The target was a putative zinc ribbon domain-containing protein, possibly a single domain of it. Its binding site spanned helices and loops rich in methionine and leucine, with charged residues nearby. The binder was a nanobody, with three binding loops (CDR1 to CDR3) on a supporting framework.

Target sequence: MDQTTKQMCESCGMPTDDKTSSKFDTRYCIYCQDQNTRVLKSKKEVREGSIQAAMRLMNKSRKEAEKMADEMMSKLPRWQTQKRIS

Starting nanobody: QWQLVESGGGLVQAGGSLRLSCTASGFKLSTYPTGWYRQTAGNEREWVAFIISGLFIFYADSVKGRFTISRDNAKNTVYLQMNSLKPEDTAVYYCATYYPKGGTLEAYWGQGTPVTVSS

This is the structural model for those sequences.
Amino acid sequence: MDQTTKQMCESCGMPTDDKTSSKFDTRYCIYCQDQNTRVLKSKKEVREGSIQAAMRLMNKSRKEAEKMADEMMSKLPRWQTQKRIS
Amino acid sequence: QWQLVESGGGLVQAGGSLRLSCTASGFKLSTYPTGWYRQTAGNEREWVAFIISGLFIFYADSVKGRFTISRDNAKNTVYLQMNSLKPEDTAVYYCATYYPKGGTLEAYWGQGTPVTVSS
Repeated sequence: MDQTTKQMCESCGMPTDDKTSSKFDTRYCIYCQDQNTRVLKSKKEVREGSIQAAMRLMNKSRKEAEKMADEMMSKLPRWQTQKRIS
Repeated sequence: QWQLVESGGGLVQAGGSLRLSCTASGFKLSTYPTGWYRQTAGNEREWVAFIISGLFIFYADSVKGRFTISRDNAKNTVYLQMNSLKPEDTAVYYCATYYPKGGTLEAYWGQGTPVTVSS
């Protein structure tokens, strides 16, 4: 059985599996989509989480982490393919 | 029980290459972000490379263009291909996997594999 590497959150980029994928939309993880309300974290909220992770895990300054988070998020499907993407 | 085992370290001349491996047991590497860090005596561990998914790969500026991180999910192994090695790359190399715990990401570390680059 092929376990694909496509199991990642399309909002935040974290890997997902059967336990961490949202029940409501398997494109997203349980940390980005509330499992009671179906509400997705805003772009600002996802960005801040990504910034904090880069600072802690990659020894980045806040400015460096912001640049990295913006670059990463620009490649995620949630932020590429909505109505404002050309 | 979770285990990370690094291998592939050794002595190499400057300009040479090494490939490090980090093999996991007890969990799937593809479930968590995984990276490489390195440490010299008396210093804090320095981040080297990170793979979050097959799509998102990051490198420290000091290794960009020389090192490549990759993952083989069938072998549950993450690799660090190190080319154009410099004496400054001499360190103990650690692999780490980050998992969620209590609202933060916590690291699980391997035991390390030493790399010595001679001039």

All structures and binding effects described here were computed rather than measured. Numbering runs sequentially along each chain and follows no antibody scheme.

In the starting model, CDR1 lay against target Met14, Pro15 and Asp17. CDR2 covered a largely hydrophobic surface that included target Met8, Leu57, Met58, Met68 and Met72, while CDR3 reached target Met14, Tyr31, Arg56 and Leu57. Each mutant was built from the running best, initially this design, and its replacements were carried forward only if predicted binding improved.

## Mutant 1

Phe56→Ile, Tyr98→Phe and Leu105→Phe left the nanobody's predicted hold on the target looser. In CDR2, Phe56 had bridged target Met8, Met72, Lys75 and Leu76, whereas the smaller isoleucine reached only Met72. In CDR3, Phe98 stayed against target Leu57, and Phe105 gained target Ala53 but lost a backbone hydrogen bond to target Arg56. Binder Pro33 also lost its packing with target Pro15. Reduced coverage at position 56 was a plausible cause, though not an isolated one.

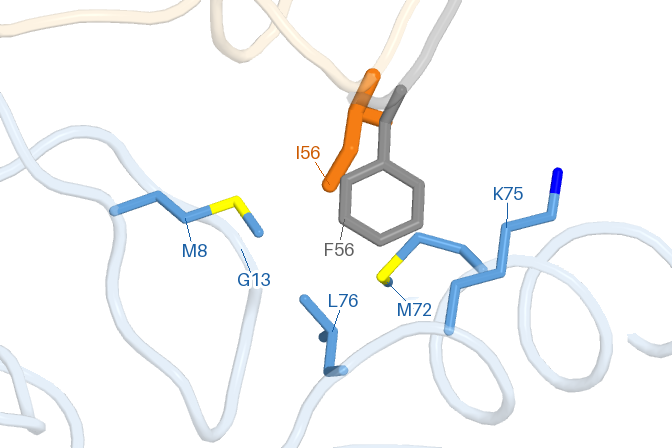
Phe56→Ile, with the old side chain in gray, the new in orange, and target Met8, Gly13, Met72, Lys75 and Leu76 in blue. Each close-up shows one of several predicted models, with close polar atoms joined by dashes; only those that persist from model to model count as bonds in the text.

## Mutant 2

Introducing Phe58→Tyr and Tyr98→Phe raised predicted binding, and this mutant became the running best. Tyr58 in CDR2 retained target Met58 and Met68 but gave up Met72. Phe98 remained against target Leu57, and binder Ile52 gained contact with target Pro15. Removing a hydroxyl may have suited the nonpolar leucine, but the two replacements could not be credited separately.

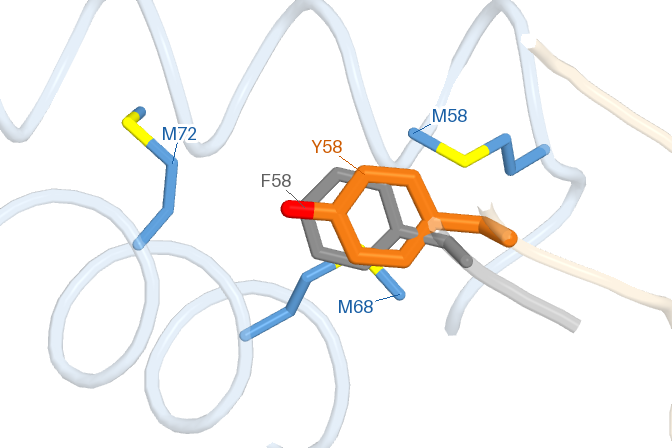
Phe58→Tyr beside target Met58, Met68 and Met72.

## Mutant 3

The prediction for Ser30→His and Tyr58→Arg was a large loss in affinity. No reliable bound arrangement emerged, so the new contacts were unknown. Ser30 in CDR1 had only grazed target Pro15, while Tyr58 had rested on target Met58 and Met68. Placing a charge against those nonpolar side chains seemed the likelier problem.

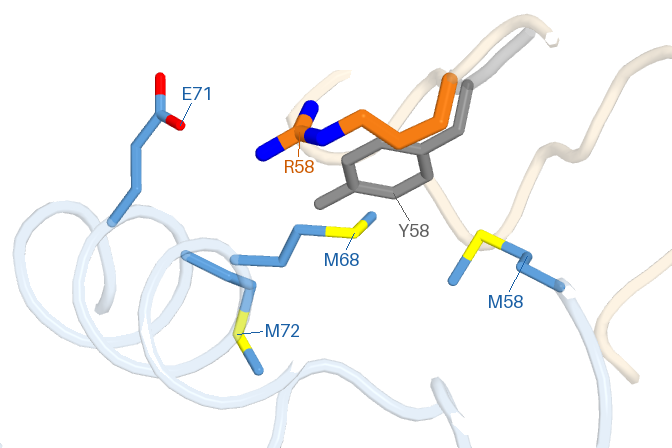
Tyr58→Arg with target Met58, Met68, Glu71 and Met72.

## Mutant 4

With Lys28→His and Phe56→Asp, predicted binding went down sharply, and the nanobody could not be placed with confidence. Lys28 in CDR1 had formed a hydrogen bond to target Gln3, and Phe56 had sat among target Met8, Met72, Lys75 and Leu76. Aspartate is short and costly to remove from water, so it probably made a poor substitute for the ring, even near a lysine.

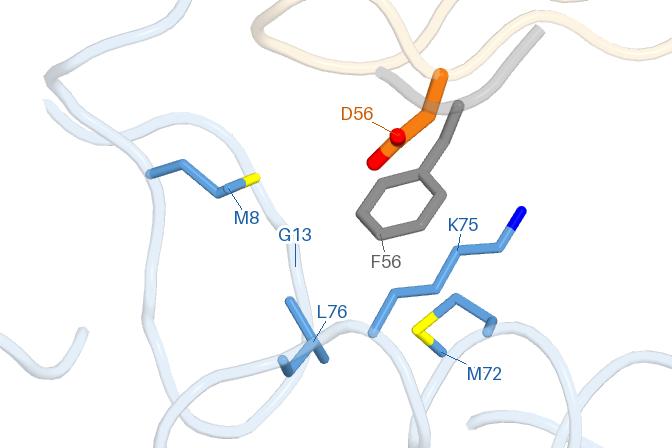
Phe56→Asp, laid onto the earlier design's pose, with target Met8, Met72, Lys75 and Leu76.

## Mutant 5

Ser30→Arg, Pro33→Val and Leu105→Trp left the modelled hold about as it was, and none was kept. In CDR1, Arg30 still only brushed target Pro15, while Val33 retained target Met14 but lost Pro15. Trp105 lay against target Met14 and Leu57 but lacked the backbone hydrogen bond to Arg56. These gains and losses may have offset one another.

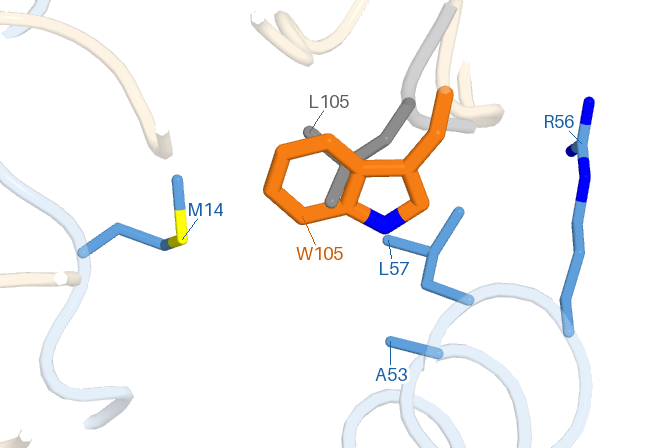
Leu105→Trp near target Met14, Ala53, Arg56 and Leu57.

## Mutant 6

Introducing Ser30→Gln and Phe56→Ser greatly lowered predicted binding and gave no dependable complex. Position 30 had little contact to lose, just a light touch on target Pro15. The likelier cause was Ser56, whose small polar side chain could hardly span target Met8, Met72, Lys75 and Leu76 as phenylalanine had.

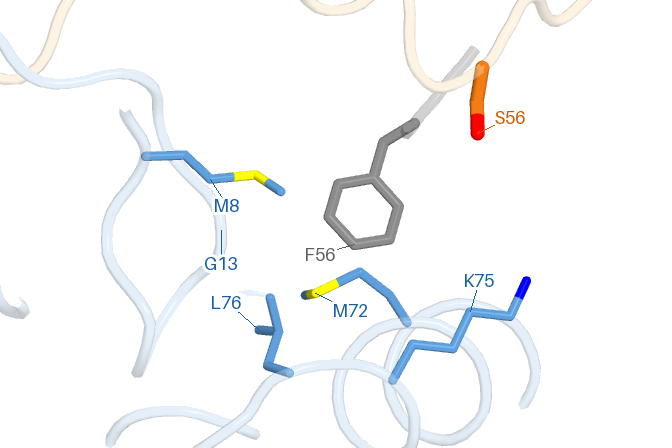
Phe56→Ser with target Met8, Met72, Lys75 and Leu76.

## Mutant 7

For Ser30→Asn, Thr31→Ile and Tyr58→Ala, the calculation pointed to a large loss in affinity, with the binding geometry unresolved. Ser30 and Thr31 had lain by target Pro15 and Asp17, respectively, and isoleucine offered no polar group to that aspartate. Alanine removed the ring that had covered target Met58 and Met68. Either change in chemistry could have contributed.

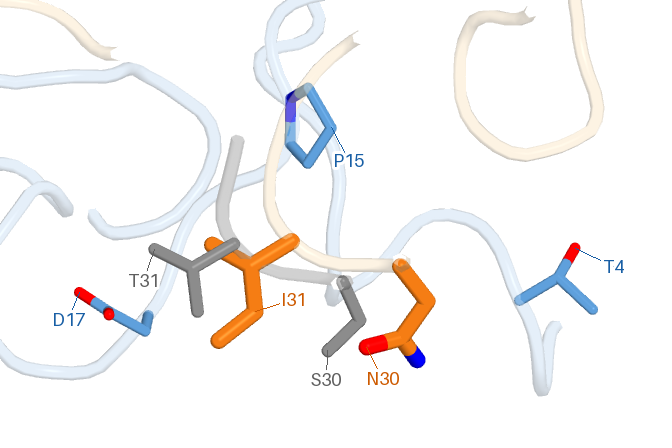
Thr31→Ile and Ser30→Asn near target Thr4, Pro15 and Asp17.

## Mutant 8

With Pro33→Asp and Pro100→Arg, computed binding fell steeply, and no trustworthy arrangement was found. Pro33 had rested against target Met14 and Pro15, and Pro100 in CDR3 against target Met14 and Tyr31. Both replacements exchanged a rigid, nonpolar ring for a charged side chain near the same methionine. This mutant alone could not show whether one or both were unsuitable.

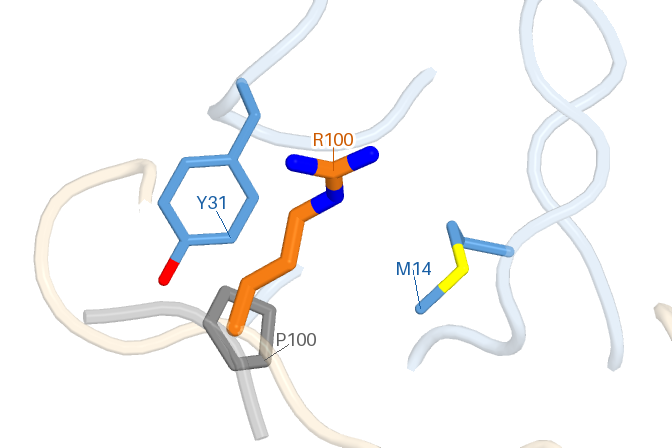
Pro100→Arg beside target Met14 and Tyr31.

## Mutant 9

Phe50→Tyr and Tyr58→Ile left the predicted hold far looser, with no well-defined complex. In CDR2, Phe50 had covered target Leu57 and Met58, and Tyr58 had covered target Met58 and Met68. The added hydroxyl at position 50 may have lacked a partner, or the branched isoleucine may have failed to replace a flat ring against the methionines.

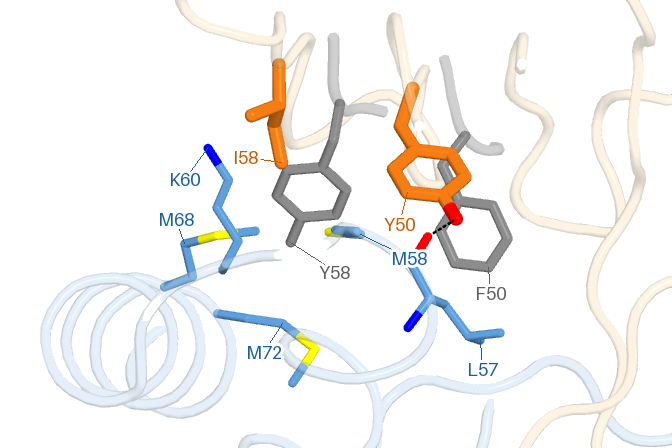
Tyr58→Ile and Phe50→Tyr with target Leu57, Met58, Lys60, Met68 and Met72.

## Mutant 10

Introducing Thr31→Pro, Phe98→Val and Leu105→Phe lowered predicted binding. Pro31 lost target Asp17 and only skimmed Pro15, against which binder Ile52 no longer packed. Val98 still reached target Leu57, while Phe105 gained target Met14 but lost the backbone hydrogen bond to Arg56. The added nonpolar contact apparently did not make up for the losses.

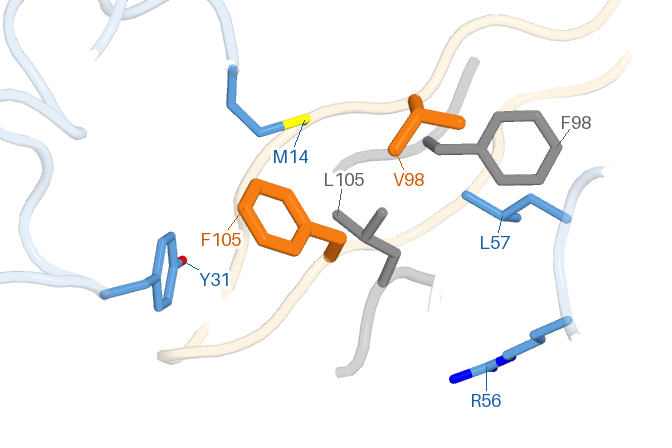
Leu105→Phe and Phe98→Val near target Met14, Tyr31, Arg56 and Leu57.

## Mutant 11

Ser53→Val, Pro100→Trp and Leu105→Trp were predicted to cost a great deal of affinity, and the bound orientation was uncertain. Ser53 in CDR2 had grazed target Met8, Pro100 had met target Met14 and Tyr31, and the Leu105 backbone had bonded to target Arg56. Because Trp105 was tolerated in mutant 5, suspicion fell on the other replacements or on crowding by two tryptophans in CDR3.

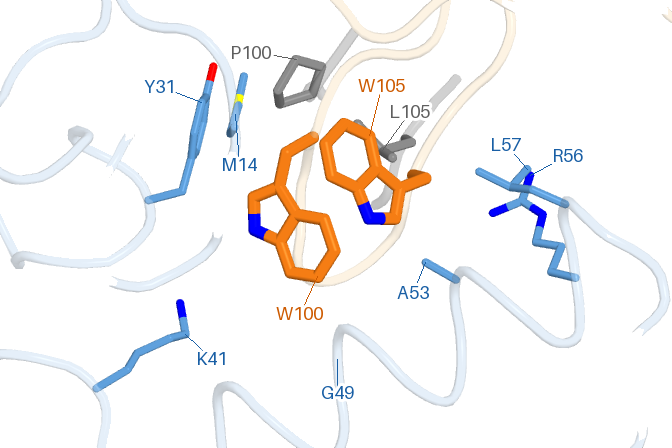
Leu105→Trp and Pro100→Trp with target residues including Met14, Tyr31, Arg56 and Leu57.

## Mutant 12

With Ser30→Arg, Thr31→Ser and Pro33→Val, predicted binding went up, and all three CDR1 replacements entered the running best. Arg30 reached target Thr5, and Ser31 added a hydrogen bond to the existing contact with target Asp17. Val33 retained target Met14 and Pro15, while binder Leu105 regained Met14. Arg30 and Val33 had brought no net gain in mutant 5, which suggested that introducing Ser31, retaining Leu105, or both made the difference.

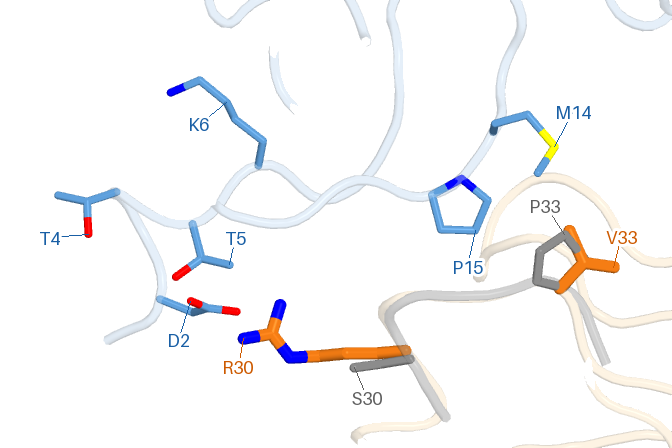
Pro33→Val and Ser30→Arg with target residues including Thr5, Met14 and Pro15.

## Mutant 13

Ser53→Glu and Phe56→Ile left the modelled hold far looser than that of the running best, and no reliable interface remained to inspect. Glutamate introduced a charge where serine had brushed target Met8, and isoleucine removed the ring linking target Met8 with Met72, Lys75 and Leu76. Both replacements may have weakened the same hydrophobic patch.

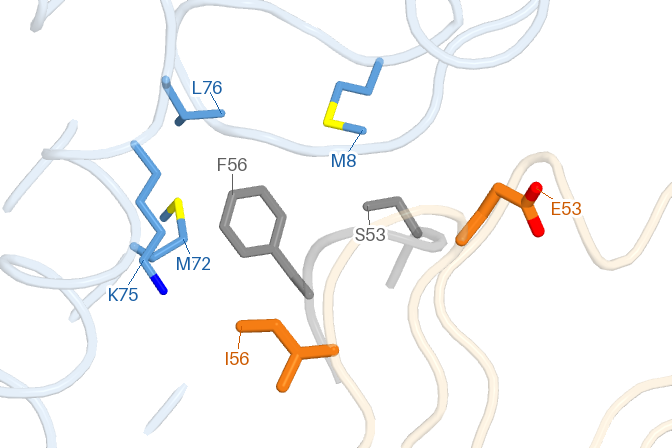
Phe56→Ile and Ser53→Glu beside target Met8, Met72, Lys75 and Leu76.

## Mutant 14

Introducing Tyr58→Trp and Pro100→Glu lowered computed binding. Trp58 retained target Met58 and Met68 and added Met72, while Glu100 stayed against target Tyr31. However, binder Leu105 lost its backbone hydrogen bond to target Arg56. That loss, or the cost of partly burying glutamate, may have outweighed the broader aromatic contact.

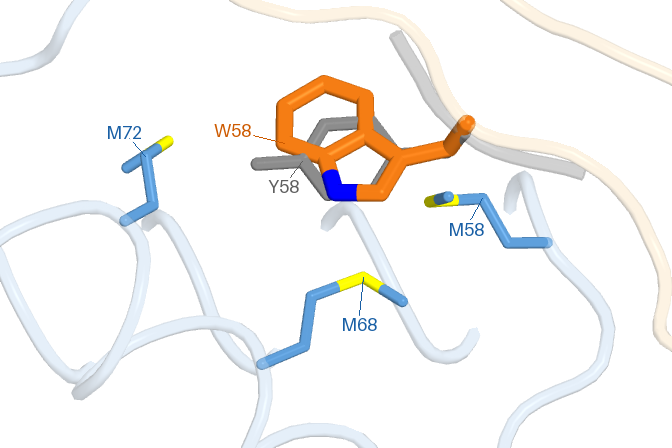
Tyr58→Trp with target Met58, Met68 and Met72.

## Mutant 15

The expected effect of Ile52→Phe and Phe98→Ser was a loss in affinity. Ile52 in CDR2 had sat against target Pro15, whereas the larger phenylalanine only skimmed target Gly13, Met14 and Pro15. Ser98 scarcely reached target Leu57, which the ring had covered. Poorer packing at either position could have explained the decline.

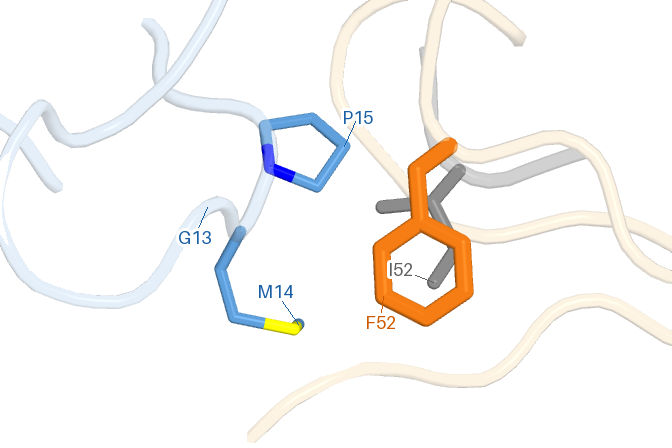
Ile52→Phe near target Gly13, Met14 and Pro15.

## Mutant 16

With Ser53→Thr, Tyr99→Arg and Lys101→Arg, predicted binding stayed about level, and the running best was unchanged. Thr53, with its extra methyl group, made fuller contact with target Met8, but binder Leu105 lost target Met14. CDR3 positions 99 and 101 had no consistent target contact before or after, which probably explained their tolerance.

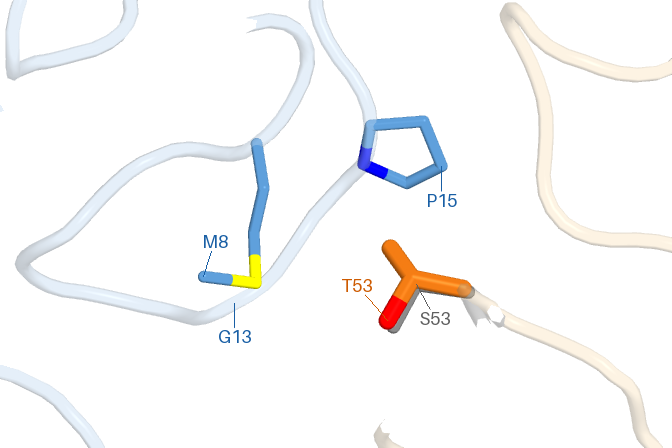
Ser53→Thr beside target Met8, Gly13 and Pro15.

## Mutant 17

Arg30→His and Phe56→Ile left the predicted hold much looser. His30 lost target Thr5 and only grazed Pro15. Ile56 made no consistent contact, leaving target Met8, Met72, Lys75 and Leu76 without their aromatic partner. This strengthened the inference that position 56 needed its ring, although each replacement there had been accompanied by others.

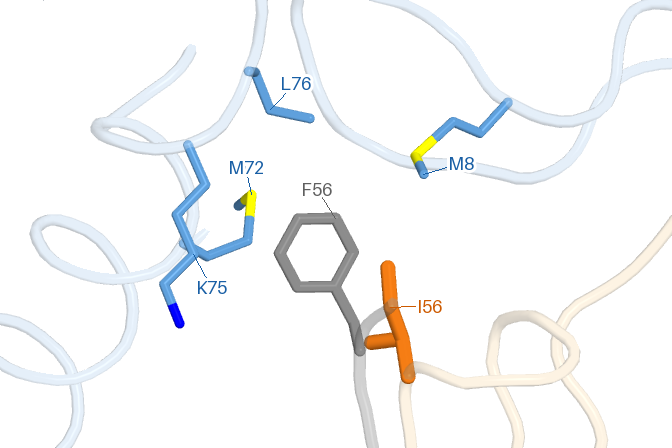
Phe56→Ile with target Met8, Met72, Lys75 and Leu76.

## Mutant 18

Introducing Tyr32→Phe and Pro100→Arg raised predicted binding, and both were carried into the running best. Phe32 in CDR1 brushed target Pro15 as tyrosine had, and Arg100 lay against target Tyr31 as proline had, so the contacts did not explain the gain. Arginine can stack favorably on an aromatic ring, but that remained a conjecture here. Its tolerance did suggest that the loss in mutant 8 arose from Asp33 or from that particular combination.

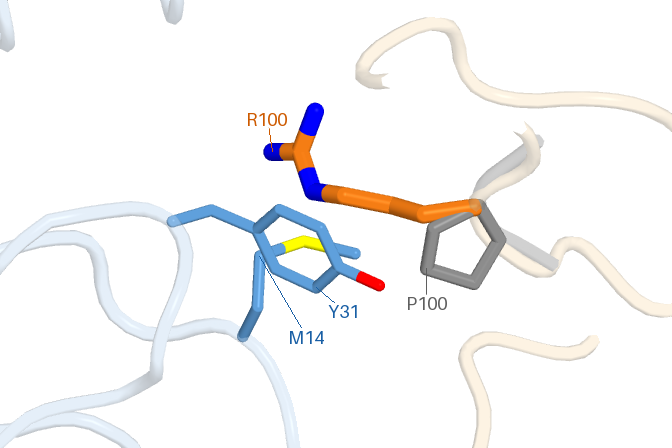
Pro100→Arg near target Met14 and Tyr31.

## Mutant 19

For Phe32→Ile, Ile52→Gly and Phe98→Leu, the prediction was a loss in affinity. Positions 32 and 52 touched target Pro15 lightly both before and after, although Gly52 lost a slight contact with target Gly13. Leu98 retained target Leu57. Elsewhere, binder Ser31 lost its hydrogen bond to target Asp17, perhaps because the smaller side chains supported CDR1 less well.

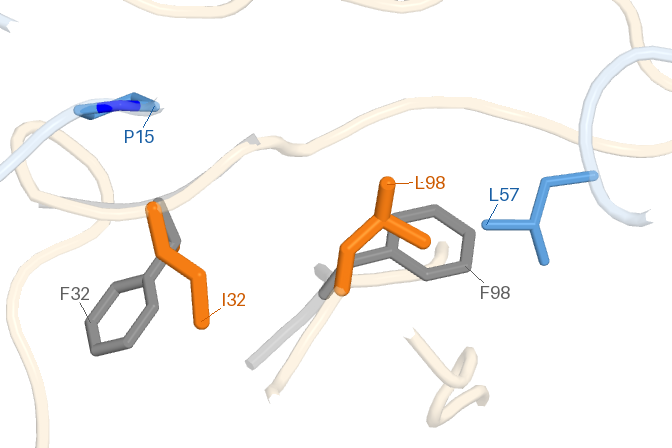
Phe98→Leu and Phe32→Ile with target Pro15 and Leu57.

## What the predictions favored

The best design overall was mutant 18, predicted to bind far better than the starting nanobody. It carried Ser30→Arg, Thr31→Ser, Tyr32→Phe, Pro33→Val, Phe58→Tyr, Tyr98→Phe and Pro100→Arg.

Final sequence: QWQLVESGGGLVQAGGSLRLSCTASGFKLRSFVTGWYRQTAGNEREWVAFIISGLFIYYADSVKGRFTISRDNAKNTVYLQMNSLKPEDTAVYYCATFYRKGGTLEAYWGQGTPVTVSS

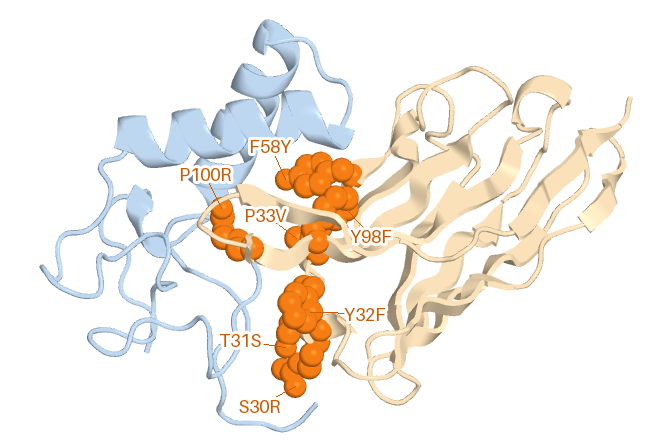
The final complex, with the target in pale blue, the binder in pale orange, and side chains that differ from the start as orange spheres.

The predictions favored aromatic side chains against the target's methionines and leucines. Binder Phe56 spanned target Met8, Met72, Lys75 and Leu76, binder Tyr58 covered target Met58 and Met68, and binder Phe50 and Phe98 met target Leu57. The framework contributed too, with Trp47 against target Met58 and Tyr37 hydrogen-bonded to the backbone of target Leu57.

Around this core, they favored a small hydrogen-bond donor at binder position 31 facing target Asp17, and a compact nonpolar residue at 33 against target Met14 and Pro15. Arginine or proline at 100 suited target Tyr31, while leucine at 105 allowed both packing against target Met14 and a backbone hydrogen bond to target Arg56.

Because replacements were always combined, the cautions remained inferences. The predictions argued against removing the rings at binder positions 56, 58 and 98, placing acidic residues against the nonpolar patches, and trading hydrogen bonds for extra bulk.